Student: A glutamate sits amid a run of valines on one strand of this site. The target is a YbaB/EbfC family nucleoid-associated protein from Pseudonocardiaceae: MTDQPSLGELAARAERLDQARLALKRDLAERVVLGRDDSGLVEIGVDHTGKVVEVAVNAALVGRVDPKVLANAILRAADEAQRKARELVAERRSYYLGTQ

The starting design is a 66-residue minibinder: MRMSESALELLERLLREAGDDPEKLAAVAFDFARALTPDPARHTRYRVERDGDWVRLRYEDDEEEQ

Predicted complex (target, then binder):
Amino acid sequence: MTDQPSLGELAARAERLDQARLALKRDLAERVVLGRDDSGLVEIGVDHTGKVVEVAVNAALVGRVDPKVLANAILRAADEAQRKARELVAERRSYYLGTQ
Amino acid sequence: MRMSESALELLERLLREAGDDPEKLAAVAFDFARALTPDPARHTRYRVERDGDWVRLRYEDDEEEQ
């Protein structure tokens, strides 16, 4: 990159940015991020926008715990998944847009 | 995903009403967690899968089924 970029150099930079944004979108489109509670009762999967797309429960355990314990496990698993999803997006955004 | 105390109490009550059925418990968890998103679906469809001790509900898009 020169100290005095031409219109052609600015257009090329804009195109590289657009391609990086498309690559990021394609990378994230089918990712599912999993979060789990501390006791292995619940697993929740979210997409890159944070929307829940999966829930799993441990059938051997979940009917044997207090519903209050299970409610907290669900919230912890969801919080974990959402936090991990935000971290994944930030990392992949940095990868594609921080290296142009 | 932090909720008000009343939202947690609602979830607890719904789980208590589901009893000890793993599929019902997973369905309650799924519906509740999706309701917390900005754009909840009214006709949520999901596939039930079993993997060892785990019962898993997975969102199913109508256009991608088969």

How do they meet?

Tutor: Every structure and outcome here is a model's prediction, untested by experiment. The binder's second strand pairs with the target strand carrying that glutamate, Glu54, while its helices cover a largely nonpolar patch around target Leu70, Ala71 and Ile74.

Student: Take M1L+L8R+A33V. Binder Met1 touches target Gln82 and makes a backbone hydrogen bond to Asp79, Leu8 rests on target Ala71, and Ala33 on target Val52.

Tutor: The calculation favors this mutant, which becomes the current lead. Leu1 keeps the backbone bond, and Val33 stays on Val52. Arg8 hydrogen-bonds to target Asn72 and lies against Leu75, which binder Leu11 now also reaches. Arginine's long stem and polar tip may suit that mixed surface, though the edits share the credit.

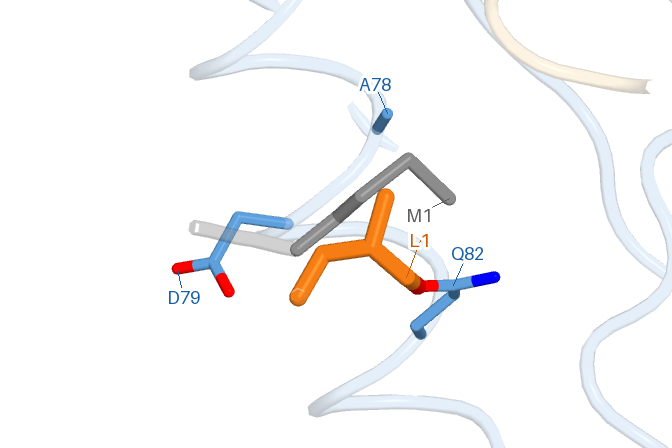
M1L near target Ala78, Asp79 and Gln82, with the old side chain gray, the new one orange and target residues blue. Dashes in these pictures mark polar contacts in a single prediction; the discussion ignores those that don't recur across predictions.

Student: What about R8K+F30H+D53N? Besides Arg8's contacts, binder Phe30 covers target Val52 through Val55, and Asp53 pairs backbones with target Ala59 and touches Ala60.

Tutor: The modelled interaction gets weaker. Lys8 and Asn53 preserve their contacts, but His30 reaches only target Val55, and binder Leu11 leaves target Ile74 and Leu75. The smaller, more polar ring probably covers the valines less well.

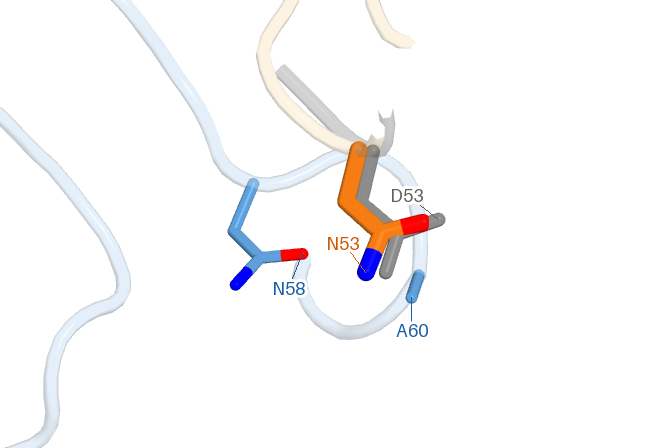
D53N beside target Asn58 and Ala60.

Student: And D53G+L57V? Binder Asp53 meets target Ala59 and Ala60, and Leu57 pairs with target Val55.

Tutor: The prediction hardly moves, so the current lead stays. Gly53 loses Ala60, but both backbone pairings survive, suggesting that neither original side chain is essential.

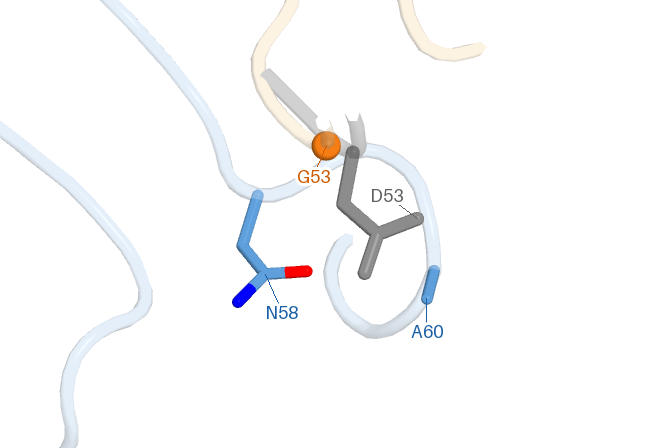
D53G beside target Asn58 and Ala60.

Student: In L1Q+V33W, binder Leu1 starts out bonded to target Asp79, and Val33 against target Val52.

Tutor: It is neither favored nor disfavored, and is not kept. Trp33 spreads across target Val52, Leu75 and Ala78, while Gln1 has no stable contact. There seems to be room for a large ring, but any gain may be offset.

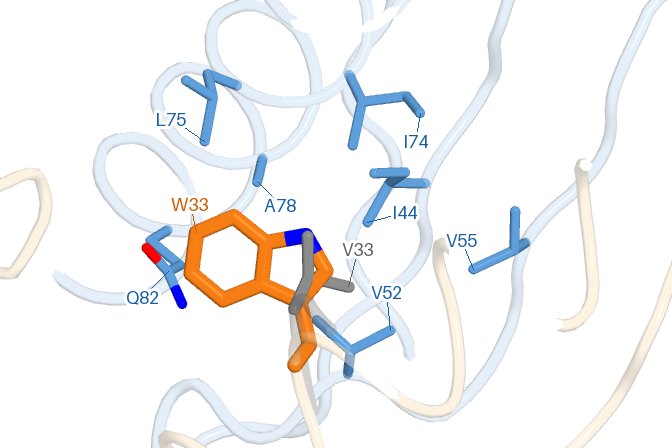
V33W among target Val52, Ile74, Leu75 and Ala78.

Student: How does A26V+W54I fare? Binder Ala26 touches target Val57, and Trp54 spans target Gly40 to Val42 and Ala56 to Asn58.

Tutor: It comes out about level, leaving the current lead in place. Ile54 retains only Asn58, while Val26 extends over target Val55 to Val57. One edit may compensate for the other, or the tryptophan may matter less than its footprint suggests.

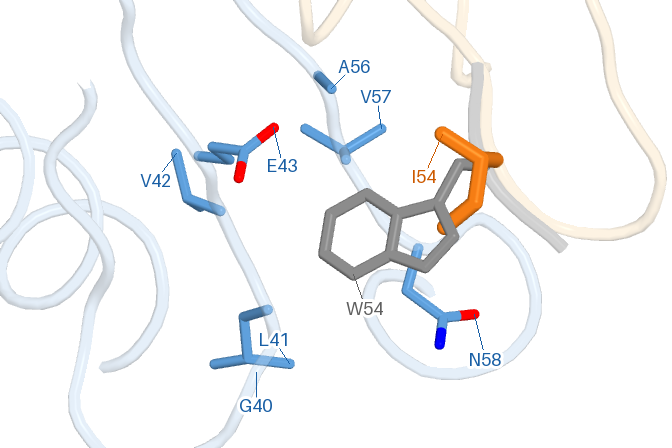
W54I facing target Gly40 to Glu43 and Ala56 to Asn58.

Student: Next is L11F+L25R. Binder Leu11 lies on target Ala71, Ile74 and Leu75, and Leu25 on target Val62 and Leu70.

Tutor: This is strongly disfavored by the calculation. Phe11 trades Leu75 for Leu70. Arg25 leaves Leu70 and hydrogen-bonds to the backbone of target Val62 and Val65. Those bonds probably cannot repay placing a charge in a nonpolar patch, and the phenylalanine may add strain.

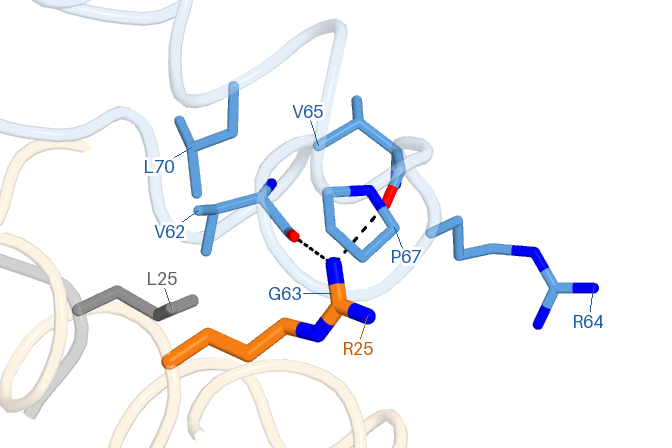
L25R near target Val62, Gly63, Val65 and Leu70.

Student: And L1M+L25R, replacing that same leucine along with the one bonded to target Asp79?

Tutor: Here the modelled interaction weakens. Met1 has no lasting contact, and Arg25 makes the same backbone bonds while touching target Leu70. Two losses with L25R suggest that leucine fits better, although the edit never appears alone.

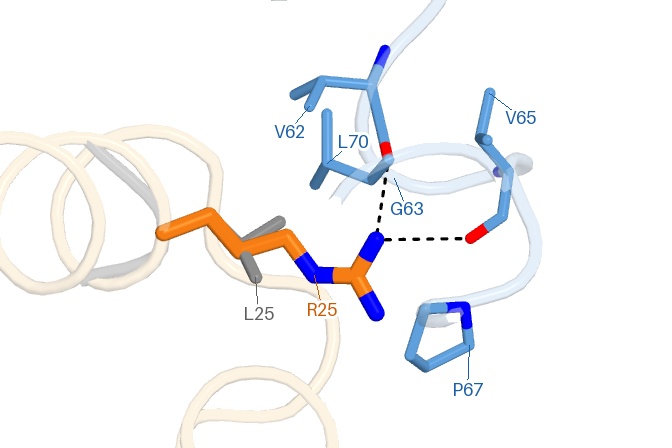
L25R with target Val62, Val65, Pro67 and Leu70.

Student: Consider L15K+R58Q. Binder Leu15 nestles against target Leu70, Ala71 and Ile74, and Arg58 forms a salt bridge with target Glu54.

Tutor: The modelled interaction gets much weaker. Lys15 gives up Ala71 and Ile74, turning toward target Pro67 and the Val65 backbone. Gln58 touches Glu54 without the salt bridge. Losing leucine from the middle of the nonpolar patch is a likely cost, though the edits are not separated.

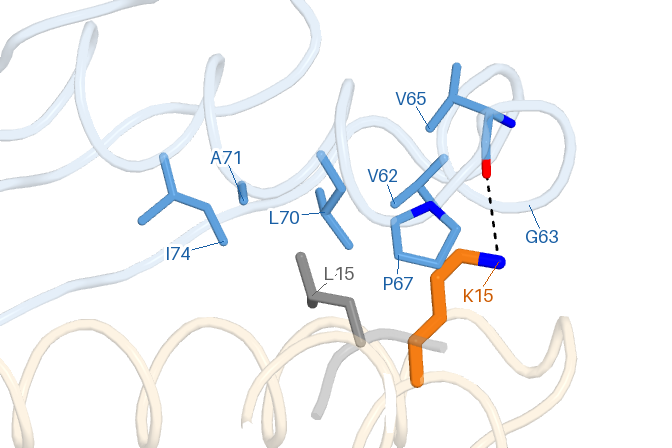
L15K among target Val65, Pro67, Leu70, Ala71 and Ile74.

Student: What of D53N+L57H+R58L? These binder residues meet target Ala59 and Ala60, Val55, and Glu54, respectively.

Tutor: The calculation disfavors it. The backbone pairings persist, and Leu58 touches Glu54 without a salt bridge, while binder Asp61 gains one with target Lys51. Histidine may fit poorly at 57, but the contacts do not settle the cause.

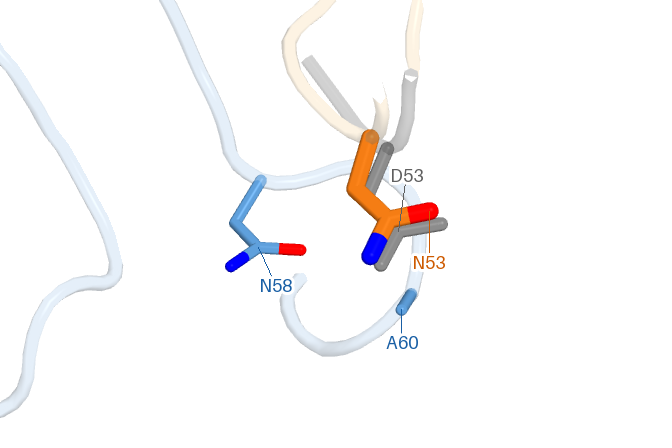
D53N next to target Asn58 and Ala60.

Student: Then M3V+R58V, where binder Met3 leans on target Leu75 and Arg58 bridges to target Glu54?

Tutor: The modelled interaction gets stronger, making this the current lead. Val3 only grazes Leu75, and Val58 rests against Glu54. The salt bridge is therefore dispensable here. Valine's preference for strands may steady the pairing, though M3V could also contribute.

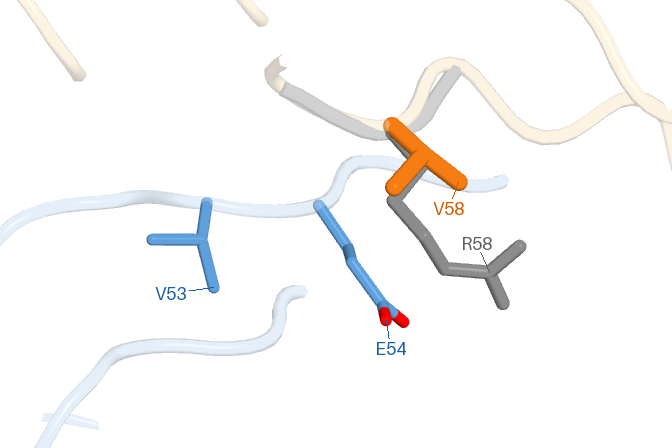
R58V opposite target Val53 and Glu54.

Student: Now A29G+Y59A. Binder Ala29 touches target Ile74, while Tyr59 pairs with target Val53 and lies against it.

Tutor: There is little predicted change, and the current lead stands. Gly29 just brushes target Val55 and Ile74, and Ala59 keeps both kinds of contact with Val53. The tyrosine ring seems to add little.

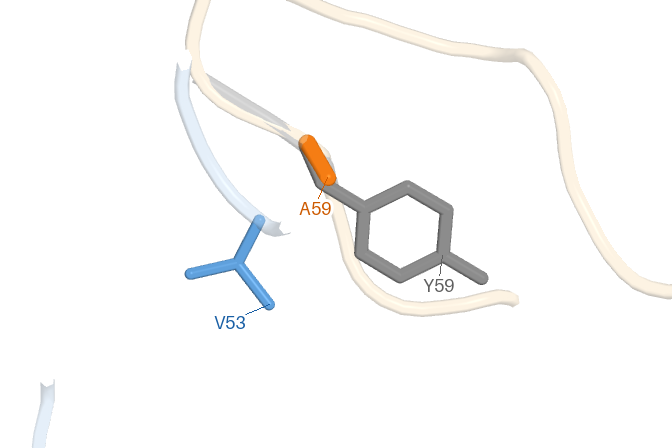
Y59A beside target Val53.

Student: How about A26N+D39E+Y59W? Binder Ala26 sits on target Val57, Asp39 skims target Lys51, and Tyr59 meets target Val53.

Tutor: It is heavily disfavored by the calculation. Asn26 hydrogen-bonds to the target Val55 backbone and touches Val55 and Val57. Glu39 loses steady contact, and Trp59 keeps the tyrosine's contacts. Since valine was tolerated at 26, burying a polar amide there is a plausible cost.

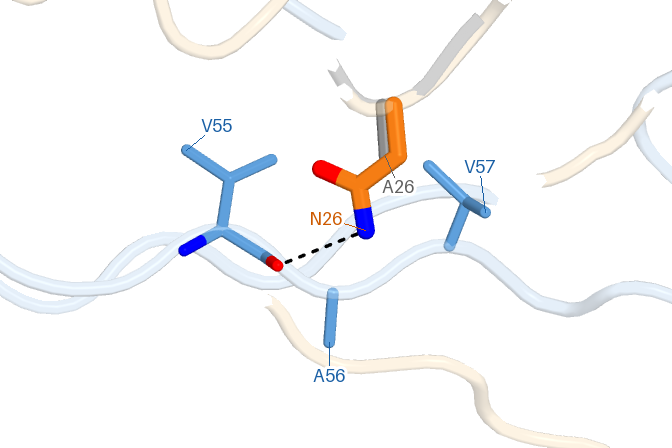
A26N against target Val55, Ala56 and Val57.

Student: With V55G+L57I, the starting contacts are backbone bonds: binder Val55 to target Val57, and binder Leu57 to target Val55.

Tutor: The modelled interaction weakens sharply. Both pairings remain, though contacts elsewhere fade, including binder Arg8 with target Leu75. Glycine may leave the strand too flexible, which seems a likelier cause than isoleucine, given that the similar valine was tolerated at 57.

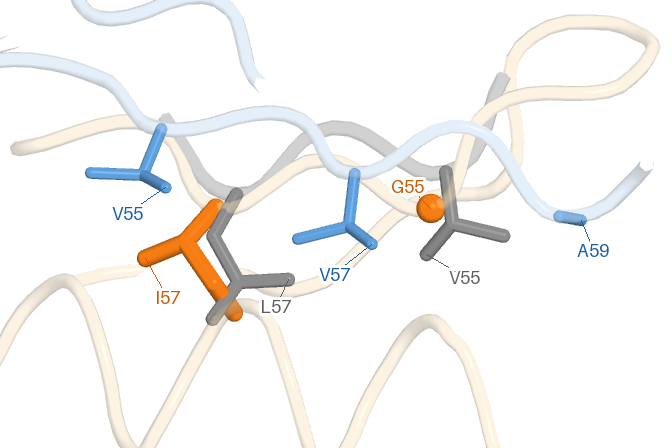
V55G+L57I alongside target Val55, Val57 and Ala59.

Student: And Y59R+E60L? Binder Tyr59 pairs with target Val53, and Glu60 has no regular partner.

Tutor: This mutant is favored and takes over as the current lead. Arg59 keeps the Val53 contacts and adds a hydrogen bond to the target Val52 backbone. Binder Arg34 also moves away from target Lys51, possibly easing repulsion. Either change could help, and a role for Leu60 cannot be excluded, although it makes no steady contact.

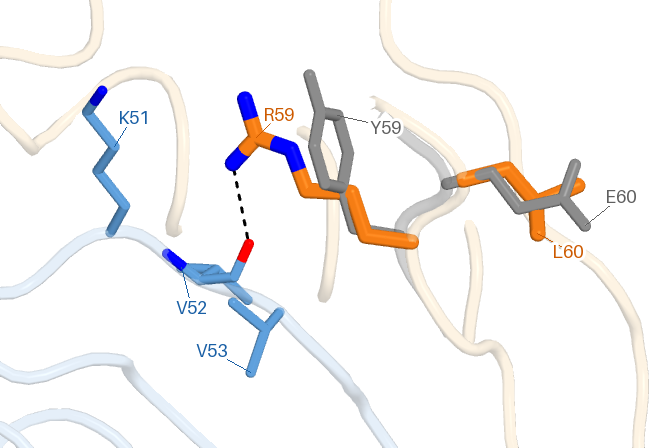
Y59R+E60L near target Lys51, Val52 and Val53.

Student: What does S4T+T37V do? Binder Ser4 has no steady contact, and Thr37 only brushes target Gly50 and Gln82.

Tutor: The calculation is essentially indifferent, so neither edit is kept. Thr4 remains unengaged, and Val37 grazes the same residues plus target Lys51. Both positions look peripheral.

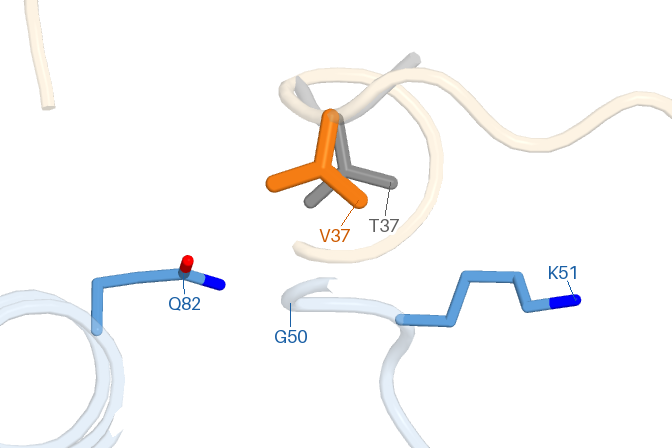
T37V near target Gly50, Lys51 and Gln82.

Student: Take D20Q+P22I+L57F. Binder Asp20 touches target Gly63, Pro22 touches target Ala59, and Leu57 pairs with target Val55.

Tutor: A much weaker modelled interaction results. Those contacts all persist, and Gln20 even adds a hydrogen bond to the Gly63 backbone, so they do not explain the drop. Perhaps losing proline unsettles the start of the second helix, or phenylalanine crowds its neighbors.

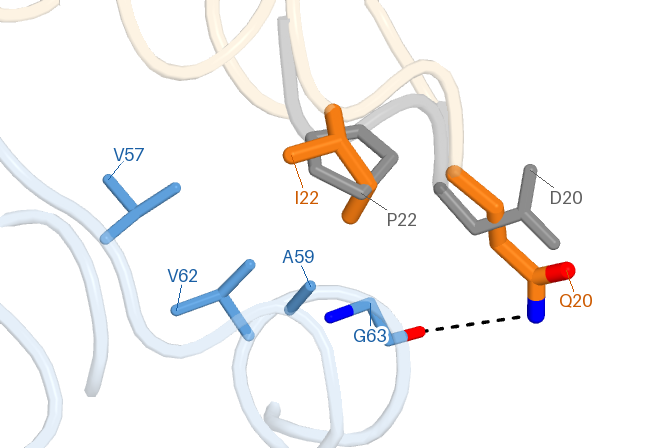
P22I+D20Q beside target Val57, Ala59, Val62 and Gly63.

Student: What about H43R+D61T? Neither binder residue holds a contact with the target.

Tutor: The modelled interaction is about unchanged, and the current lead remains. The replacements also make no steady contact, which fits the lack of effect.

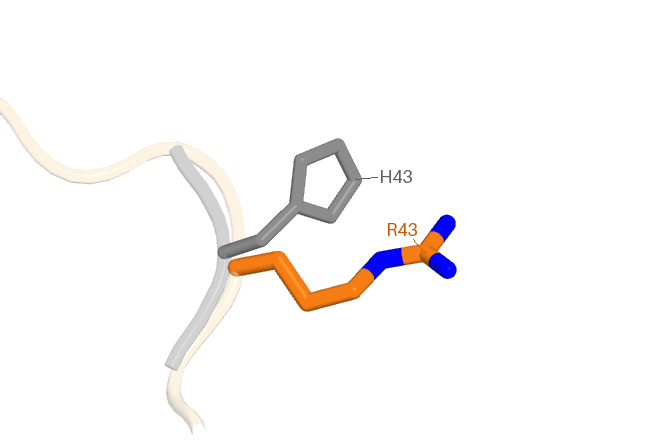
H43R, with no target residue close enough to be drawn.

Student: Which design comes out best overall?

Tutor: The one carrying M1L+M3V+L8R+A33V+R58V+Y59R+E60L. The calculation favors it greatly over the start, and its interface is predicted with confidence. Its sequence is: LRVSESARELLERLLREAGDDPEKLAAVAFDFVRALTPDPARHTRYRVERDGDWVRLVRLDDEEEQ

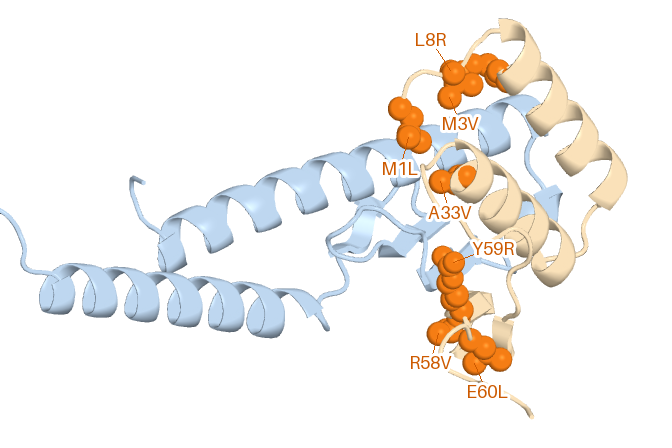
The final complex, with the target pale blue, the binder pale orange and side chains that differ from the start as orange spheres.

Student: So what does this target want from a binder?

Tutor: The predictions favor a paired strand beside nonpolar helical packing, though grouped edits make individual preferences inferences. Binder positions 53, 55, 57 and 59 pair with target Ala59, Val57, Val55 and Val53. Valine suits binder 55 and 58, and leucine or valine suits 57. In the best design, binder Trp54 covers the neighboring strand surface and Arg56 bridges to target Glu43 and Glu54.

On the helices, the predictions favor leucines at binder 11, 15 and 25 for the patch around target Leu70, Ala71 and Ile74, with a small nonpolar residue at 26, phenylalanine at 30 and valine at 33 facing the target's strand valines. Arginines fit at the margins, with binder 8 reaching target Asn72 and binder 59 reaching the target Val52 backbone.

The predictions argue against charges at binder 15 or 25, polar residues at 26 or 30, glycine at 55 and rings at 57. An added hydrogen bond appears to be a poor trade when it puts a polar group into the nonpolar center of this site.